Q: The target is the ATPase F1/V1/A1 complex alpha/beta subunit N-terminal domain-containing protein: MEFPHLKKNLGCITQIIGPVLDVAFPPGKMPNIYNALVVKGRDTVGKEINVTCEVQQLLGNNHVRAVAMSATDGLTRGMEVIDTGAPLSVPVGGATLG

The starting antibody Fv, numbered sequentially along each chain, is: VH: QVQLVQSGAEVKKPGSSVKVSCKASGGSLSKSLVSWVRQAPGQGLEWMGWIVPTIDTANYAQKFQGRVIITADESSNTAYMELNSLKSEDTAVYYCAKLLEEYNPPRDQTFFYGFEIWGQGTMVTVSS VL: DIVLTQTPLSLPVSLGDQASISCRSSQSLVSSGGNTYLHWYLQKPGQSPKLLIYKASERFSGVPDRFSGSGSGTDFTLKISRVEAEDLGVYFCSQTLKLTNITFGAGTKLELK

A model of the two together, with the target as the first chain:
């Protein structure tokens, strides 16, 4: 079985300013610039959240700065962030990355 | 109260660059989201990108990625937009605009909505 | 891209008429937090755009109450109850749901018959 020990790279939100998120990751597991990050969770009323972000900057001190692709008004500090390990991709349907 | 004042009109040759300034008065650009929007003659509005000056973070529309650089200088309370490799189709009025912000104390977050305050516009003409 | 389709593109009126302008979005403009990120602007000839309505229905400061916005999801309407001469110009809708790709409608020109 080639997948039994796949590890997710997880961080947490430390700051939100409009579309800009600061996210902390474990030392040695820092996402690359342009990596897609995903915030999954539930807002304060239990509604499911799925917000994709793109890493723009490495800040040091185990933090990255990312820009959200949709509204952040359901996000809070401390929410879990998944590093996808790859740049943002566009779903099949005729669109291309420019 | 807050006003955005832009640099003057420019005439440019194809292949050159232009840098437009946007100075705020009557208030600070700190924690603002400052956007650049252009309008070709007789055309609609086209978003180019924005910057959050206090954290020096910019984002660009895909169409302009690689040609536009948006910066800010907090000490002079001024944002800048530089557009490179100009073409005749870049002839337009260029606006800076500050988004309407609402701070939410319980969440300790700032939300951005529509373009609250607009500069007067800077005409950039690209002709050979 | 979120496409905003405005109708009509031109709206001839007489002063005192009621006017209604539509903006339809290719995607819902409601965030998970319940806010609607649809905004309306007026651009008078030779001037910068000015904000009229934000969050679909909130009148911006100083905007007369003859302007009202309504709608949710994908279909939005700007109404002017009694058109005045100062209301003439081009009306744009825009969305900021995706701040990485802000888009505008093509505009609706409100003009005298």
């Amino acid at each position: 079985m080639e997948f039994p020990h796949l590890k997710k790279n997880l961080g947490c939100i430390t700051q939100i300013i409009g579309p800009v998120l600061d996210v902390a990751f474990p030392p040695g597991k820092m996402p690359n610039i342009y990596n897609a990050l995903v915030v999954k969770g539930r807002d304060t009323v239990g509604k499911e959240i799925n917000v994709t972000c793109e890493v723009q900057q490495l800040l040091g001190n185990n933090h990255v700065r990312a820009v959200a692709m949709s509204a952040t008004d359901g996000l809070t500090r401390g929410m879990e962030v998944i590093d996808t390990g790859a740049p943002l991709s566009v779903p099949v349907g005729g669109a291309t990355l420019g | 109260q807050v006003q955005l004042v832009q640099s003057g009109a420019e005439v440019k040759k194809p292949g050159s660059s232009v840098k437009v300034s946007c100075k705020a008065s009557g208030g600070s650009l700190s924690k603002s989201l400052v956007s650049w929007v252009r309008q070709a003659p007789g055309q609609g509005l086209e978003w180019m990108g924005w910057i959050v000056p206090t954290i020096d973070t910019a984002n660009y529309a895909q169409k302009f990625q690689g040609r536009v650089i948006i910066t800010a200088d907090e000490s002079s309370n001024t944002a800048y937009m530089e557009l490179n490799s100009l073409k005749s189709e870049d002839t337009a009025v260029y606006y800076c605009a500050k988004l309407l912000e609402e701070y939410n104390p319980p969440r300790d977050q700032t939300f951005f909505y529509g373009f609250e305050i607009w500069g007067q516009g800077t005409m950039v003409t690209v002709s050979s | 891209d979120i496409v905003l389709t405005q109708t009509p593109l031109s709206l001839p009126v007489s002063l005192g008429d009621q006017a209604s302008i539509s903006c339809r979005s290719s995607q819902s403009l409601v965030s998970s937090g319940g806010n609607t990120y649809l905004h309306w602007y007026l651009q008078k000839p030779g001037q910068s755009p000015k904000l009229l309505i934000y969050k679909a229905s909130e009148r911006f400061s100083g905007v007369p109450d003859r302007f009202s916005g309504s709608g949710s999801g994908t279909d939005f309407t700007l109404k002017i109850s009694r058109v005045e001469a100062e209301d003439l110009g081009v009306y744009f809708c825009s969305q900021t749901l995706k701040l990485t790709n802000i888009t505008f409608g093509a505009g609706t020109k409100l003009e005298l018959k």

A: None of these binders has been made or tested, so all structures and binding effects are predictions.

Q: Is binding preserved in the heavy E101K/Q109I variant?

A: Preserved and predicted to improve, making this the reference. In CDR-H3, heavy I109 keeps the glutamine's contact with target I16 and adds target T76. Neighbouring heavy T110 gains a backbone hydrogen bond to target I16 and packing against target I17. Heavy 101 has no stable contact before or after, so the nonpolar isoleucine is a plausible cause, but the round doesn't separate the changes.

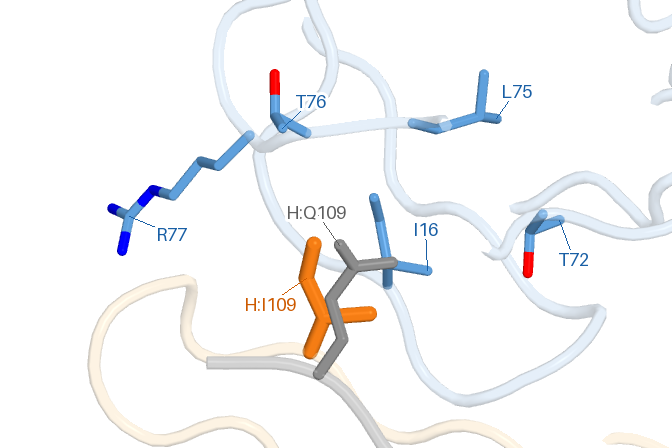
Heavy Q109I is shown near target I16 and T76, with the old side chain gray, the new one orange and target residues blue. The close-ups each come from a single predicted structure, whose polar contacts are dashed; some don't hold up in repeat predictions, and the text doesn't count them.

Q: Is binding worse or better with heavy I55N/light L99F?

A: Better, by prediction, and both changes join the reference. In CDR-H2, heavy N55 gives up target I17 but keeps target V20 and R65, while heavy V52 now reaches target V20. In CDR-L3, light F99 meets target P19 as the leucine does. Aromatic rings often suit proline, though neither change can be credited alone.

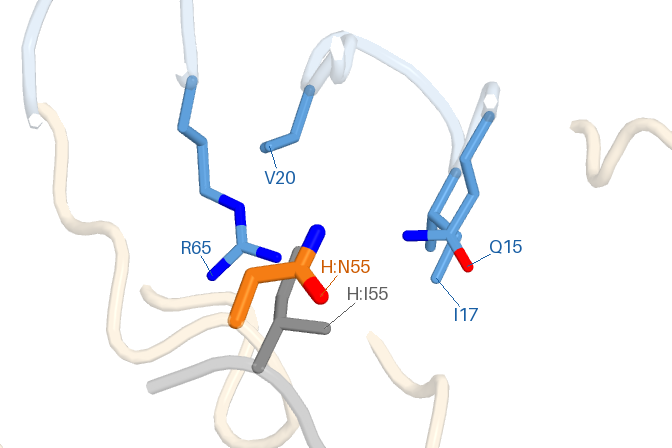
Heavy I55N is shown with target I17, V20 and R65.

Q: Does heavy D108T reduce binding?

A: Yes, predicted binding falls. This CDR-H3 aspartate forms a salt bridge with target R77, whereas neutral threonine only grazes target I16. Losing the charge pair is the likely cost, and the aspartate stays.

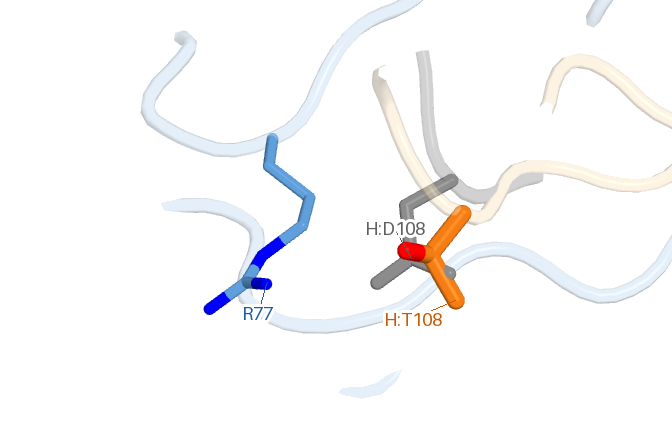
Heavy D108T is shown with target R77.

Q: Is binding preserved with heavy N55I/F111G?

A: No, it's predicted to be much weaker. Heavy I55 regains target I17 but loses the backbone hydrogen bond to target R65. In CDR-H3, glycine removes the packing of heavy F111 against target D73, and heavy R107 loses its bonds to the target backbone. Glycine may loosen the loop, but its effect isn't isolated.

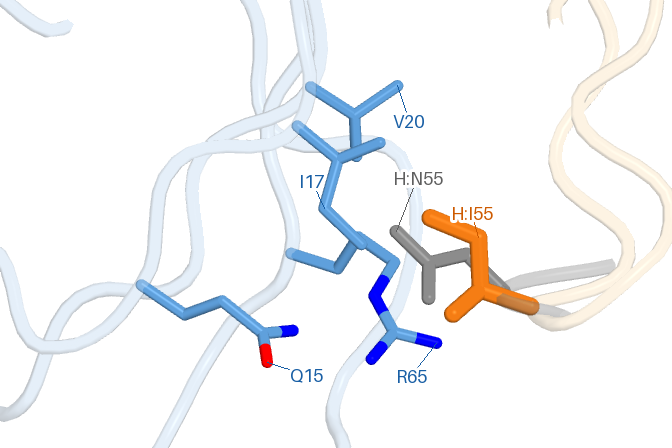
Heavy N55I is shown beside target I17, V20 and R65.

Q: Is binding worse or better with heavy R107N?

A: Neither; the prediction is about the same, so the reference stands. The CDR-H3 arginine hydrogen-bonds to the backbone of target D73 and L75 and rests against target T76. With asparagine, these give way to a backbone hydrogen bond to target R77. New packing elsewhere, against target I17 and T76, may help compensate.

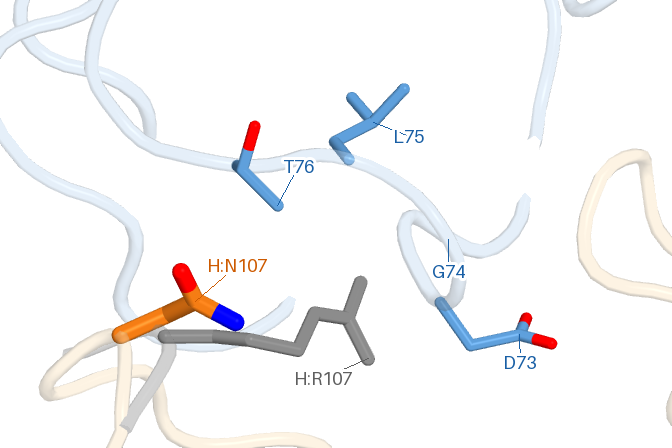
Heavy R107N is shown with target D73, G74, L75 and T76.

Q: Does heavy F111H reduce binding?

A: No, modelled binding holds, though the change isn't kept. Histidine lies against target D73 as phenylalanine does, suggesting that a more polar ring can fill the same space.

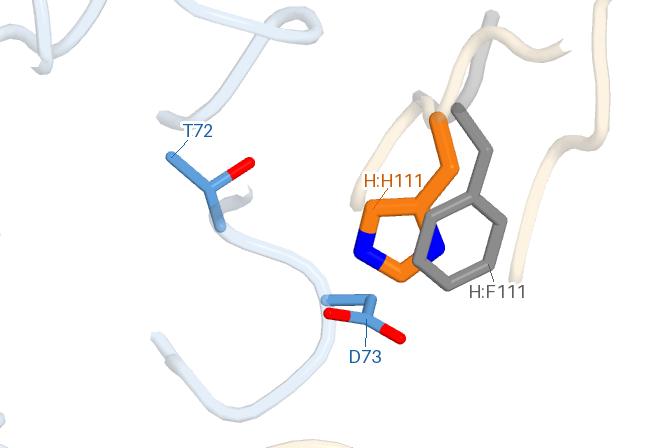
Heavy F111H is shown with target T72 and D73.

Q: Is binding preserved in the light S31P/Y37D variant?

A: Yes, essentially preserved in the prediction, and the reference is unchanged. Both original CDR-L1 residues hydrogen-bond to target D73. Those bonds vanish, along with those from light G33 and N35, and light D37 puts a like charge near that aspartate. Light P31 takes over the tyrosine's packing against target A71 and D73, and new hydrogen bonds reach target D43 and Q57. Even so, the contacts don't fully explain the tolerance.

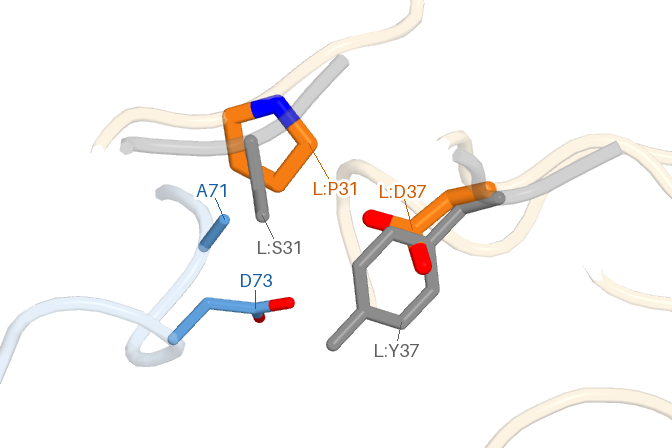
Light S31P/Y37D is shown with target A71 and D73.

Q: Is binding worse or better with heavy V52N/I109L?

A: Far worse, as computed. In the reference, heavy V52 touches target V20 and heavy I109 touches target I16. The variant can't be placed reliably on the target, so its contacts are unknown. A polar amide beside valine, or differently placed branching beside isoleucine, could spoil the fit.

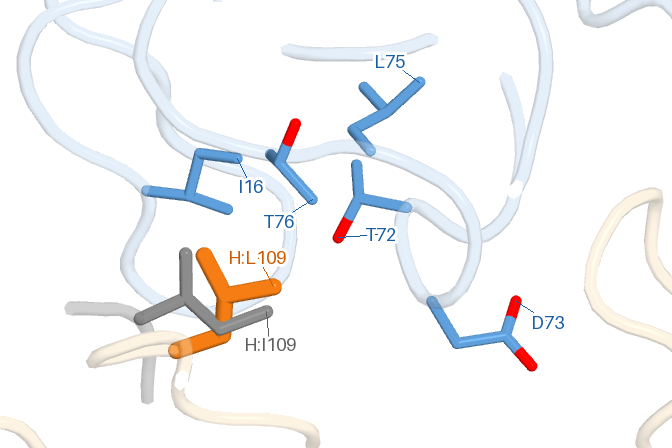
Heavy I109L is shown with target I16, D73 and L75.

Q: Does heavy F112L/light F99W reduce binding?

A: Yes, predicted binding drops sharply. Heavy F112 in CDR-H3 covers target I17, G18 and P19, and light F99 meets the same proline. No trustworthy pose emerges for the variant. Leucine may cover too little or tryptophan may crowd the site, but both are conjectures.

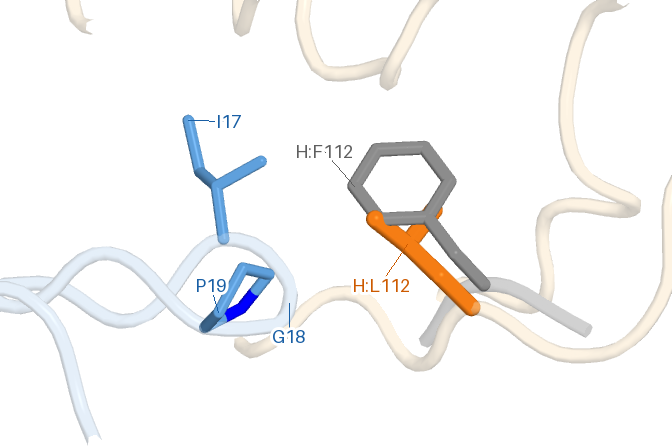
Heavy F112L is shown with target I17, G18 and P19.

Q: Is binding preserved with heavy N55F/F112M?

A: No, it's expected to weaken. Heavy F55 keeps the asparagine's contacts and adds target Q15 and I17, while heavy M112 holds target I17 and G18 but loses P19. Removing the ring from that proline may outweigh the added packing, although the bulk at heavy 55 could itself be unfavorable.

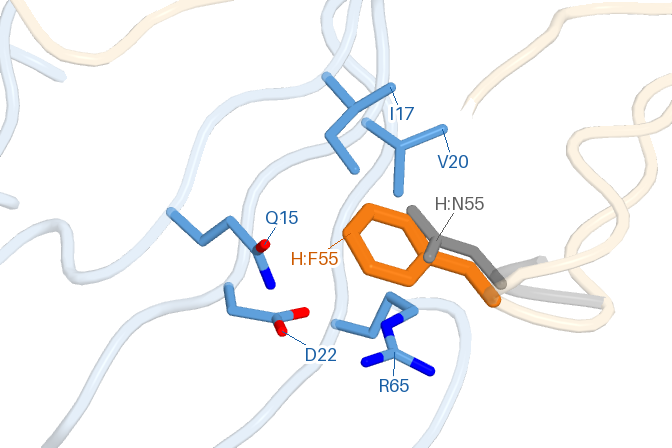
Heavy N55F is shown with target Q15, I17, V20 and R65.

Q: Is binding worse or better with heavy I109L/F111P?

A: Worse, by prediction. Heavy L109 shifts from target I16 to target D73 and L75. Heavy P111 still touches target D73, but heavy T110 loses its backbone bond to target I16, and heavy R107 its bonds to target D73 and L75. Either proline's rigidity or leucine's shape could be distorting CDR-H3.

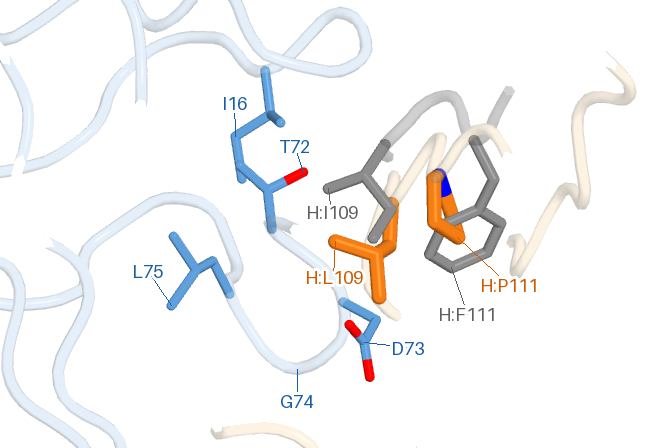
Heavy I109L/F111P is shown with target I16, D73 and L75.

Q: Does heavy W50E/light F99Q reduce binding?

A: Yes, the computed loss is large. Heavy W50 in CDR-H2 spans target P19, V20 and V67, with light F99 also against the proline. Charged and polar replacements probably suit this nonpolar patch poorly, though the variant's placement is too uncertain to read contacts from.

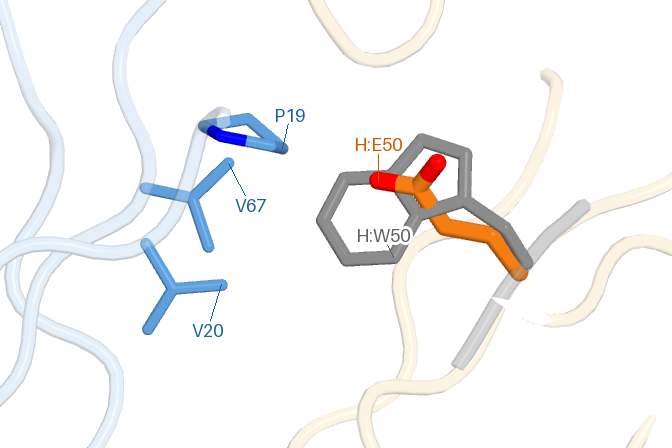
Heavy W50E is overlaid on the reference pose with target P19, V20 and V67.

Q: Is binding preserved in the heavy L33T variant?

A: No, it's predicted to fall steeply. This CDR-H1 leucine rests against target P19, whereas the shorter, more polar threonine makes no lasting contact. As a lone change, it suggests that nonpolar cover of the proline matters greatly.

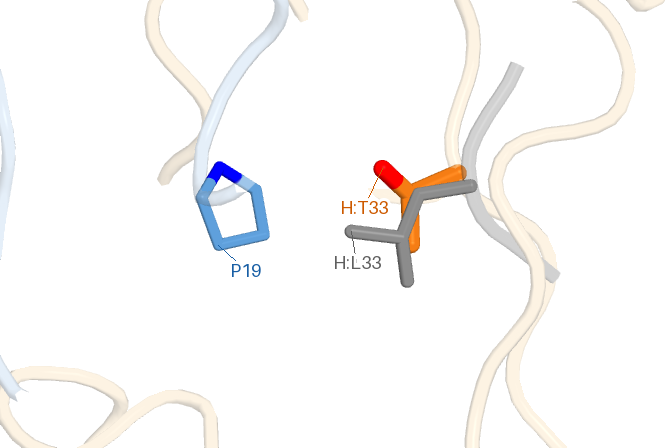
Heavy L33T is shown with target P19.

Q: Is binding worse or better with heavy F111I?

A: Better in the prediction, and this becomes the reference. Isoleucine keeps the contact with target D73. Heavy R107 trades its bond to target L75 for a backbone pairing with target R77, and heavy D108 now packs against that arginine too. The smaller, branched side chain may let the loop settle more favorably.

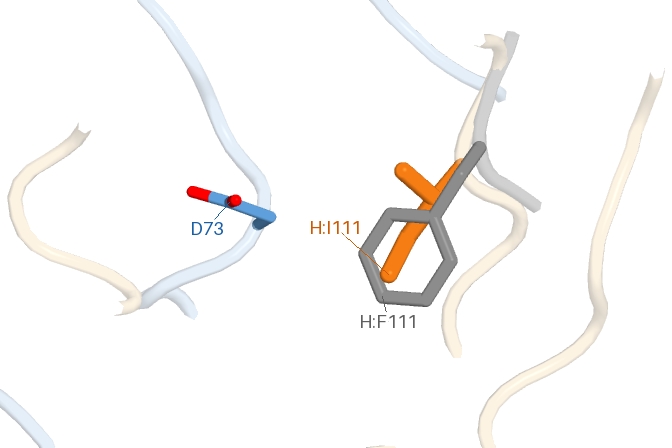
Heavy F111I is shown with target D73.

Q: Does heavy N55L reduce binding?

A: No, predicted binding holds, and the asparagine stays. Leucine retains its contacts, adding packing against target I17 and a backbone hydrogen bond to target Q57. However, heavy V52 leaves target V20 and the newly gained contacts with target R77 disappear, so gains and losses may cancel.

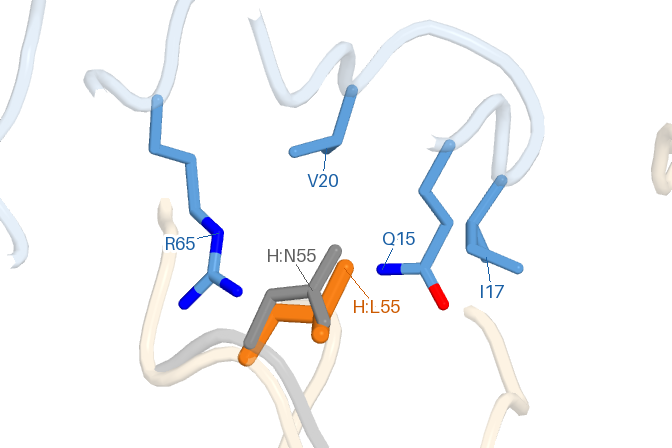
Heavy N55L is shown with target I17, V20 and R65.

Q: Is binding preserved with heavy D108E/T110D?

A: Yes, essentially preserved as modelled, and neither change is kept. Heavy E108 maintains the salt bridge with target R77. Heavy D110 still touches target I17 and bonds to target I16 and G18, plausibly because those bonds use only backbone atoms. Heavy F112 slips off target P19 without evident cost, so that particular contact isn't always essential.

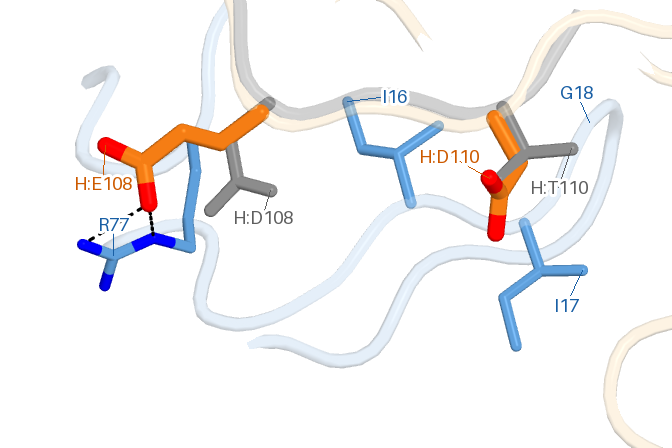
Heavy D108E/T110D is shown with target I16, I17, G18 and R77.

Q: Which design is best overall?

A: The one carrying heavy I55N/E101K/Q109I/F111I and light L99F. It is predicted to bind far better than the start, with a confidently modelled interface: VH: QVQLVQSGAEVKKPGSSVKVSCKASGGSLSKSLVSWVRQAPGQGLEWMGWIVPTNDTANYAQKFQGRVIITADESSNTAYMELNSLKSEDTAVYYCAKLLKEYNPPRDITIFYGFEIWGQGTMVTVSS VL: DIVLTQTPLSLPVSLGDQASISCRSSQSLVSSGGNTYLHWYLQKPGQSPKLLIYKASERFSGVPDRFSGSGSGTDFTLKISRVEAEDLGVYFCSQTLKFTNITFGAGTKLELK

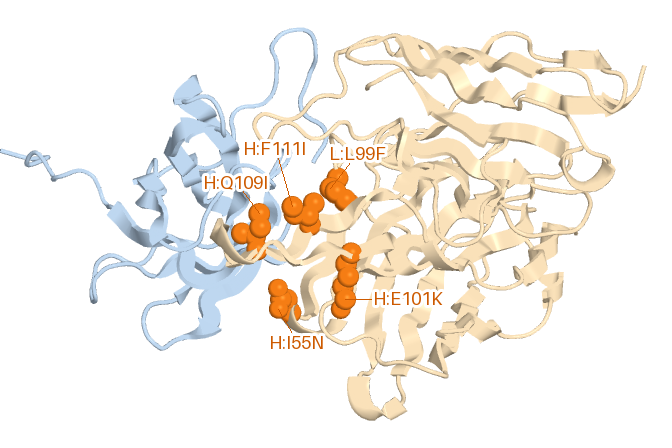
The final complex is shown with the target pale blue, the binder pale orange and side chains that differ from the start as orange spheres.

Q: What does this target want from a binder?

A: The predictions favor nonpolar cover around target P19 and V20. Leucine at heavy 33 has the most direct support. Heavy W50, V52 and F112 and light F99 also look worth keeping, though that evidence comes from paired changes.

In CDR-H3, they favor an acid at heavy 108 facing target R77, isoleucine at heavy 109 against target I16, and backbone pairing from heavy 110 to target I16 and G18. Isoleucine does best of the residues tried at heavy 111, beside target D73. There is more latitude at heavy 55, where asparagine and leucine fare alike, at heavy 107, and at light 31 and 37.

They argue against shortening heavy L33, putting polar residues on the nonpolar patch, or removing the charge at heavy 108. Glycine or proline at heavy 111 and leucine at heavy 109 also warrant caution, since they appear only in paired changes predicted to weaken binding.